# Side-chain substitutions in a helical minibinder against PagP

A tryptophan on a β-strand presented its broad indole ring at the site studied on PagP, the lipid A palmitoyltransferase of Escherichia coli. The binder was a 63-residue design with two helices. All structures and effects came from computational assessment of the interface, not from experiment.

Target sequence: NADEWMTTFRENIAQTWQQPEHYDLYIPAITWHARFAYDKEKTDRYNERPWGGGFGLSRWDEKGNWHGLYAMAFKDSWNKWEPIAGYGWESTWRPLADENFHLGLGFTAGVTARDNWNYIPLPVLLPLASVGYGPVTFQMTYIPGTYNNGNVYFAWMRFQF

Starting binder: SDEELEKLLEFDLGMAQAQARLLYEHAEKNGGIAAELARQSYADTQFNIKETEELLEELRRRQ

Here is the predicted structure of the unmutated complex.
């Protein structure tokens, strides 16, 4: 039930914070696609800022599943930073004899702030999917929205240290 | 304003430079496809650094 899920959720977050195995660099890949899509319609400010980055702590649990705590920011179309921080979890499969290859499916729960709402904190719960090899993972989510707010594929590269 | 834009570009440049340094280190510590992916991200980040530096130079000349 919801109380059991919240307790497990909090314990997973605490364990990742207290006993991280790795730190991670997040490089948004959506920035690459968004830069491409907006270069031809650019204003001076928007074209200058199509990317972002992030940082995190992570661990692989006893079942081989992924847990991450992250903080990331990227720039919106008005050259304003859009921060997001949260927790992510993926059930991870290693279907090949080379166990470096891994696939993941899960969710992230976090908080973001958007410029259109005067940076009022907004909770988010988004799906995650990933494919990776060893210390490098390509991970993505879909952010639903309306009008010119959201409805984006957001993907990043995660470089594990 | 131009002052706000300059500050944002300077922050972006600092972040991109830090990212490039970390990607370079990742590529040195790893091999194979992992290192190759880090080098590709490094190259993309270096391109962004160059563009940001050019924009800052242009903005400062207007002042």
């Amino acid at each position: 039930n919801a109380d059991e899920w919240m307790t497990t959720f909090r314990e997973n977050i605490a364990q990742t914070w207290q006993q991280p195995e790795h730190y991670d660099l997040y490089i948004p890949a959506i920035t690459w696609h968004a830069r491409f899509a907006y270069d031809k319609e650019k204003t001076d400010r928007y074209n200058e800022r199509p990317w972002g980055g992030g940082f995190g702590l992570s661990r692989w649990d006893e079942k081989g599943n992924w847990h991450g705590l992250y903080a990331m920011a990227f720039k919106d179309s008005w050259n304003k930073w859009e921060p997001i921080a949260g927790y992510g979890w993926e059930s991870t499969w290693r279907p090949l004899a080379d166990e470096n290859f891994h696939l993941g499916l899960g969710f992230t729960a976090g908080v973001t702030a958007r410029d259109n709402w005067n940076y009022i904190p907004l909770p988010v719960l988004l799906p995650l999917a990933s494919v990776g090899y060893g210390p490098v993972t390509f991970q993505m989510t879909y952010i639903p929205g309306t009008y010119n707010n959201g409805n984006v594929y957001f993907a990043w590269m995660r470089f594990q240290f | 304003s131009d002052e706000e834009l300059e500050k944002l570009l300077e922050f972006d440049l600092g972040m991109a430079q830090a990212q490039a340094r970390l990607l370079y280190e990742h590529a040195e510590k790893n091999g194979g496809i992992a290192a190759e992916l880090a080098r590709q991200s490094y190259a993309d980040t270096q391109f962004n650094i160059k563009e940001t530096e050019e924009l800052l130079e242009e903005l400062r000349r207007r002042q």

In the starting model, binder D12 and M15 on helix 1 lay against that tryptophan, W51. Binder L23, H26, A38 and S41 gathered around target F159. Each variant was built on the template, meaning the best design so far, and compared with it. All substitutions were in the binder.

## 1. D12I/D44A/F47A

D12I/D44A/F47A was computed to be unfavorable. Isoleucine kept the contact with target W51 and reached W81, but could not replace the aspartate's salt bridge to target K75. On helix 2, the alanines gave up packing against target W32 and R35. The binder shifted, and its Q19 lost a hydrogen bond to the backbone of target G52. Any of these losses could have contributed.

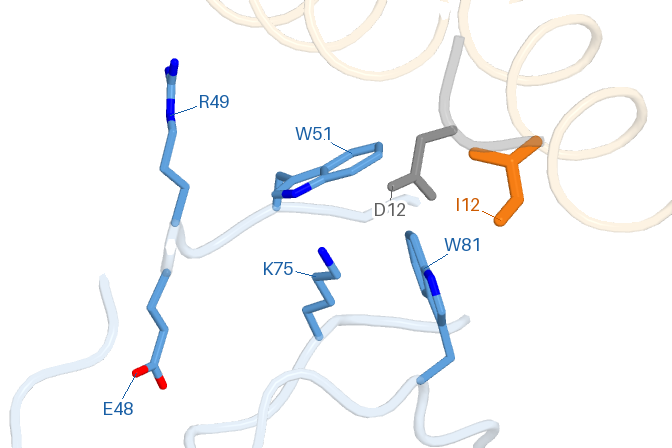
D12I is shown with the old side chain gray, the new one orange, and target residues including W51, K75 and W81 blue. In every panel, a dashed line is a polar contact in that particular model; the text goes by what most predictions agree on, which may be fewer bonds.

## 2. L9D/N30L/S41G

L9D/N30L/S41G was predicted to impair binding severely, and the binder could not be placed reliably. In the template, L9 had no stable partner, N30 grazed target P135, and S41 rested on target F159. Aspartate and glycine both tend to destabilize helices, a possible cause that this combination could not isolate.

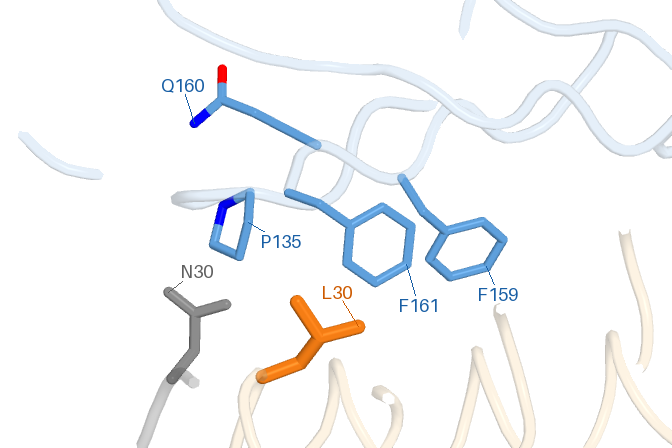
N30L is shown with target P135, F159, Q160 and F161.

## 3. L37V

L37V was predicted to be tolerated, with no clear gain. The shorter, branched side chain on helix 2 stayed against target V136 and also met F159. Contacts appeared elsewhere too, including binder T52 with target W51, but the starting design remained the template.

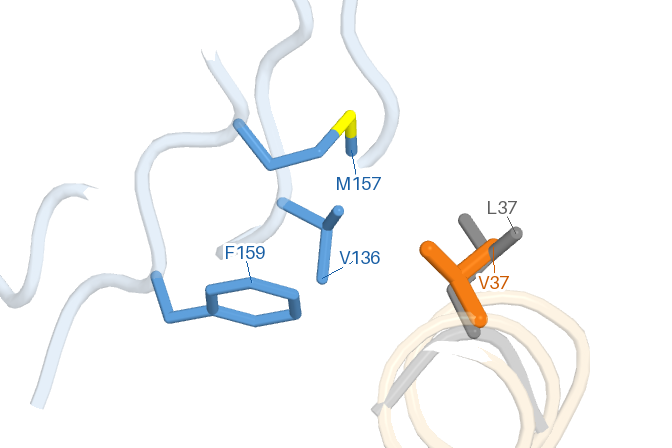
L37V is shown with target V136, M157 and F159.

## 4. A16M/L37V/F47V

With A16M/L37V/F47V, predicted affinity rose slightly, and this variant became the template. On helix 1, methionine lay against target W51, which alanine had scarcely reached. Binder V37 again met target V136 and F159, while V47 gave up the phenylalanine's contact with target R35. Since L37V alone had been neutral, better coverage of the indole was a plausible explanation, though A16M was not tested separately.

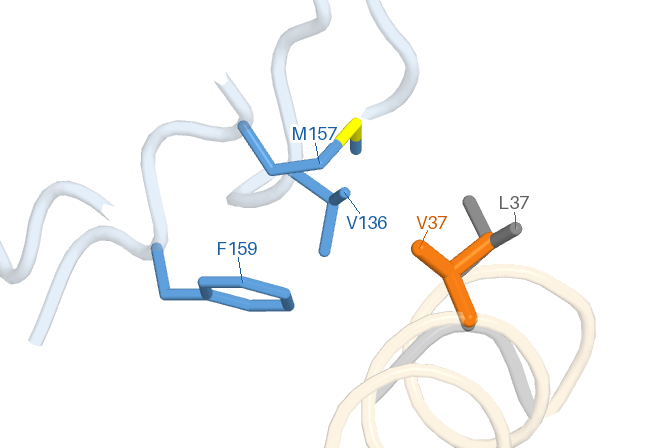
The L37V substitution is shown beside target V136, M157 and F159.

## 5. S41I

S41I was predicted to be strongly damaging in this template. The helix 2 serine had sat against target F159, whereas the isoleucine variant had no dependable binding geometry. The contacts did not reveal why, since a hydrophobic side chain could in principle suit an aromatic neighbor.

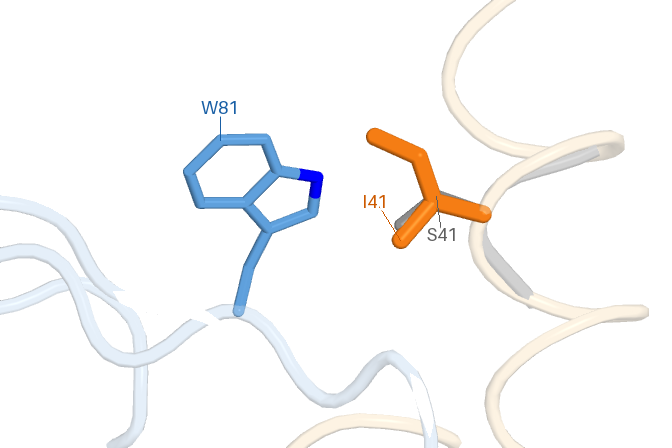
S41I is shown with target W81, with the template superposed on the variant's pose.

## 6. L22A/N48I/E51Q

Predicted affinity fell sharply with L22A/N48I/E51Q, and the binder's position became uncertain. Binder L22 had spanned target L25 and F161, N48 had brushed target R49 and W51, and E51 had formed a salt bridge with target R49. Losing hydrophobic bulk and a charge pair together may have been responsible.

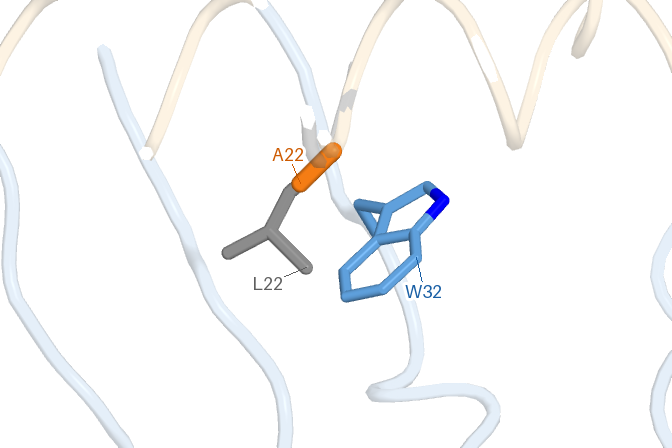
L22A is shown with target W32, with the template overlaid on the variant's pose.

## 7. D12I/M16L/R21E

D12I/M16L/R21E was expected to reduce affinity greatly, and no trustworthy complex emerged. Binder D12 and M16 had both touched target W51, while binder R21 had no lasting contact. As in variant 1, the carboxylate that paired with target K75 was removed, making it a shared suspect without clearing the other substitutions.

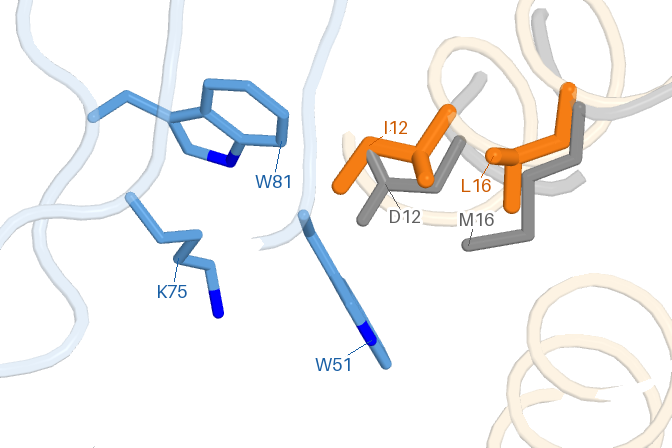
D12I and M16L are shown with target W51, K75 and W81.

## 8. L22M

L22M left predicted affinity essentially unchanged and was not carried forward. Methionine covered target L25 and F161 as leucine had, suggesting that either hydrophobic side chain could fill this helix 1 position. New contacts between the start of that helix and target T43 and Y46 brought no net benefit.

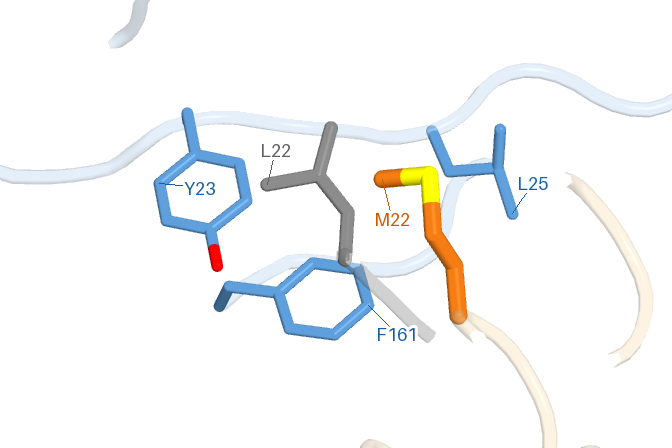
L22M is shown with target Y23, L25 and F161.

## 9. D12W

D12W was computed to be highly unfavorable, leaving the binding mode unresolved. Aspartate had fitted against target W51 while pairing with K75, whereas tryptophan was uncharged and much larger. Together with the two variants containing D12I, this suggested a need for the negative charge, although crowding could also have mattered here.

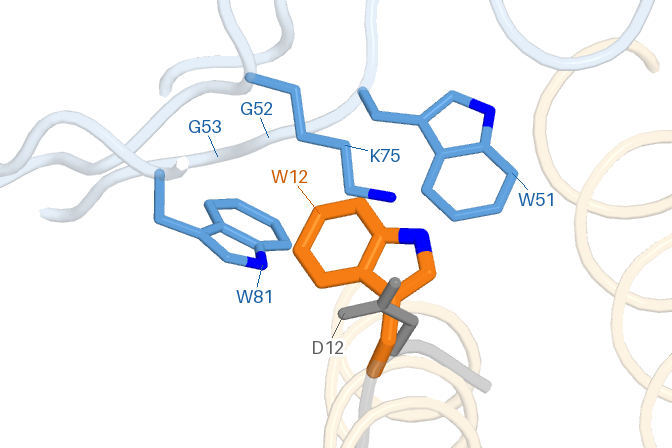
D12W is shown with target W51, G52, G53, K75 and W81.

## 10. Q19H/K29R/V37I

Q19H/K29R/V37I was predicted to be very damaging and gave no credible placement. Binder Q19 had lain against target I27 and W51 and hydrogen-bonded to the G52 backbone. Binder K29 had no regular partner, and V37 had touched target V136 and F159. A rigid histidine ring may have failed to reproduce glutamine's reach, but its effect was not isolated.

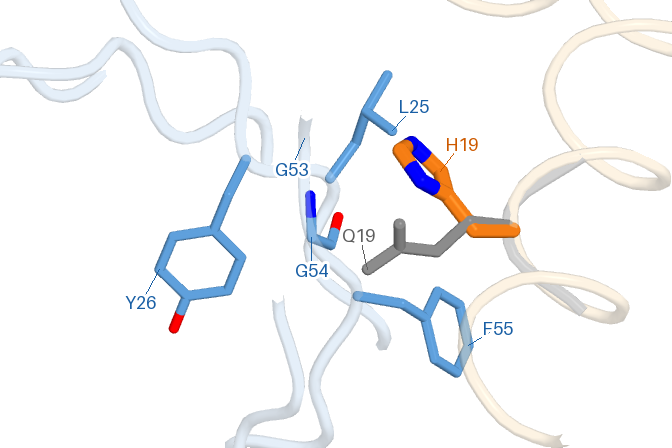
Q19H is shown with target L25, Y26, G53, G54 and F55, with the template superposed on the variant's pose.

## 11. H26A

H26A was predicted to impair binding drastically, and the model settled on no reliable arrangement. From helix 1, histidine had contacted target P135, F159 and F161 and hydrogen-bonded to the Q160 backbone. Alanine offered neither a ring nor a polar side chain, so it probably removed an anchor.

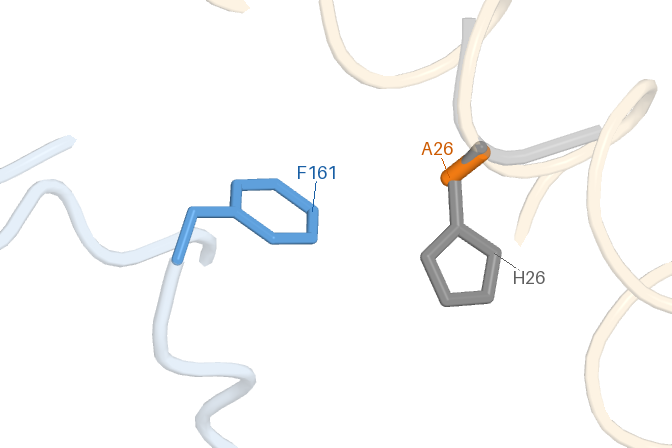
H26A is shown with target F161, with the template overlaid on the variant's pose.

## 12. N30Y

N30Y was expected to enhance affinity and was adopted into the template. In the loop between the binder's helices, asparagine had only skimmed target P135. Tyrosine rested on that proline and hydrogen-bonded to the backbone of target Q160, while binder I33 regained contact with target Y133. Aromatic rings stack well on proline, and tyrosine's combination of a ring and a polar tip likely suited this spot.

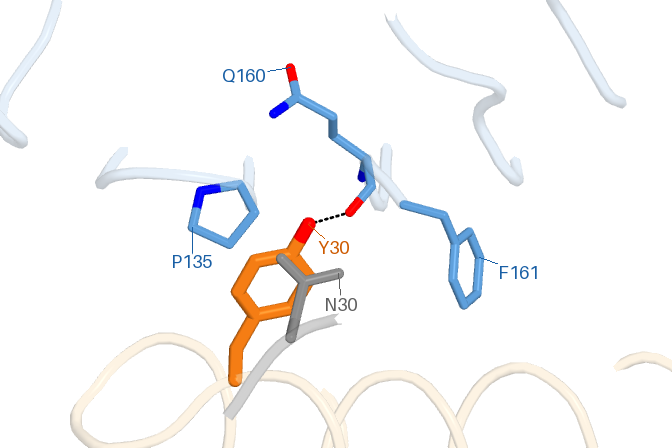
N30Y is shown with target P135, Q160 and F161.

## 13. V37I/S41V/L55A

V37I/S41V/L55A was computed to be roughly neutral, so the template stood. Binder I37 kept target V136 but lost F159, which binder V41 still touched. Binder A55 met target T43, replacing leucine's marginal contacts with Y46 and R49. Binder M15 and M16 both left target W51, with M15 moving to target G52 and W81. These exchanges may have offset one another.

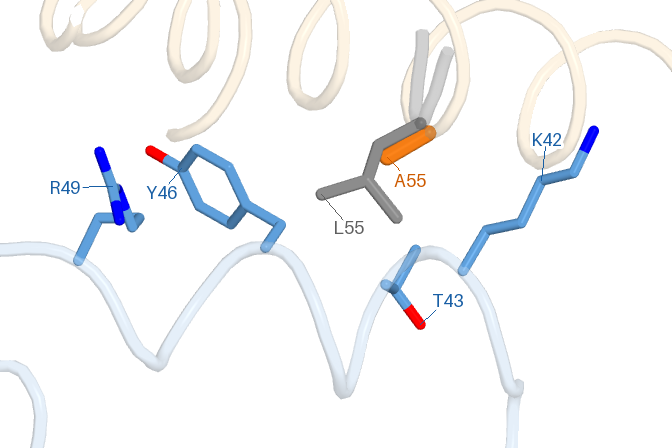
L55A is shown with target K42, T43, Y46 and R49.

## 14. I33E/E51Q/L55A

For I33E/E51Q/L55A, predicted affinity fell steeply. Glutamate hardly reached target Y133, whose ring had supported the nonpolar isoleucine. Binder Q51 gained a hydrogen bond to target R35, and A55 had no persistent contact. Helix 1 also lost the salt bridge to target K75 and the hydrogen bond to target G52. L55A had appeared in a neutral variant, so suspicion fell more on I33E or E51Q.

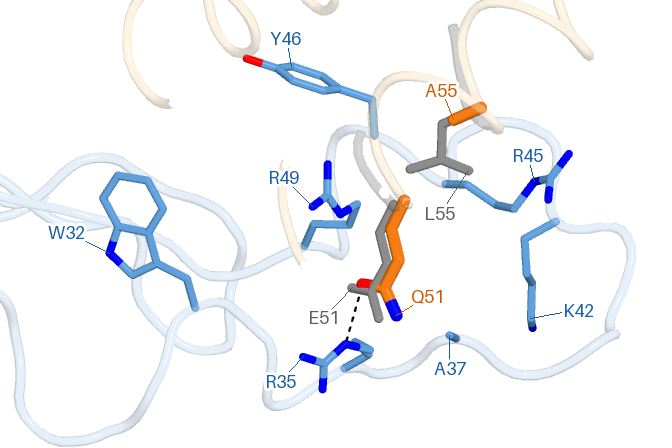
E51Q and L55A are shown with target residues including W32, R35, Y46 and R49.

## 15. L8E

L8E was predicted to be slightly advantageous and entered the template. Leucine, early in helix 1, had made no consistent contact, whereas glutamate hydrogen-bonded to target N79. A carboxylate is a good acceptor for an asparagine amide, though the loss of a hydrogen bond between binder T52 and target R49 may have limited the gain.

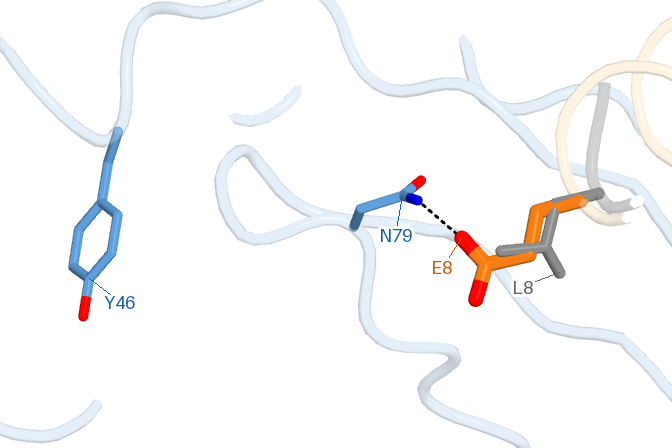
L8E is shown with target Y46 and N79.

## 16. S41I

S41I was predicted to be tolerated in this template, but offered no advantage and was not kept. Isoleucine retained target F159 and added I27. Elsewhere, binder E8 gained a salt bridge to target K75, while binder L22 and I33 lost target F161 and Y133, respectively. The contrast with variant 5 argued against a simple size limit. N30Y and L8E, acquired in between, may have steadied the complex enough to accommodate isoleucine.

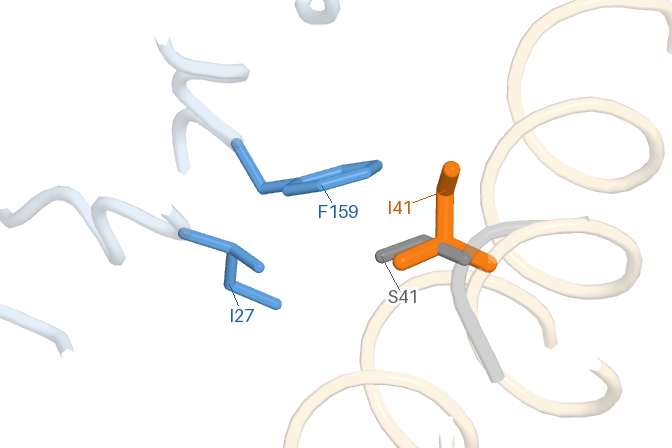
S41I is shown with target I27 and F159.

## The resulting design and the target's preferences

The best design was variant 15, carrying L8E/A16M/N30Y/L37V/F47V. It was computed to be far more favorable than the start, with moderate confidence in the modelled interface.

Final binder: SDEELEKELEFDLGMMQAQARLLYEHAEKYGGIAAEVARQSYADTQVNIKETEELLEELRRRQ

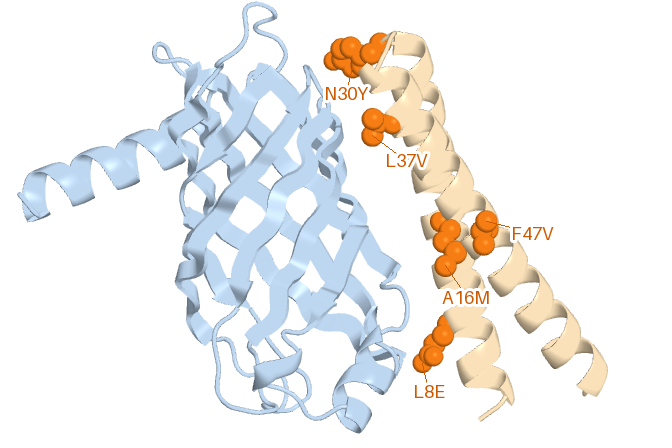
The final complex is shown with the target pale blue, the binder pale orange, and side chains that differ from the start as orange spheres.

The predictions favored a binder that covered two aromatic patches and made polar bonds at their edges. Around target P135, F159 and F161, they favored histidine at binder position 26 and tyrosine at 30, rings that also bonded to the target Q160 backbone. Nonpolar binder residues at 22, 23, 33, 34, 37 and 38 completed this surface, with leucine or methionine accepted at 22 and several branched side chains at 37.

Around target W51, the preferred binder had aspartate at 12 for target K75, glutamine at 19 for the target G52 backbone, and methionines at 15 and 16 over the indole. Glutamate at 8, facing target N79, added a little.

The predictions argued most directly against alanine at binder position 26 and tryptophan at 12. Combined substitutions cautioned, less conclusively, against replacing binder Q19, shortening L22, charging I33 or neutralizing E51. Serine remained the safer choice at 41, where tolerance of a larger side chain depended on the rest of the binder.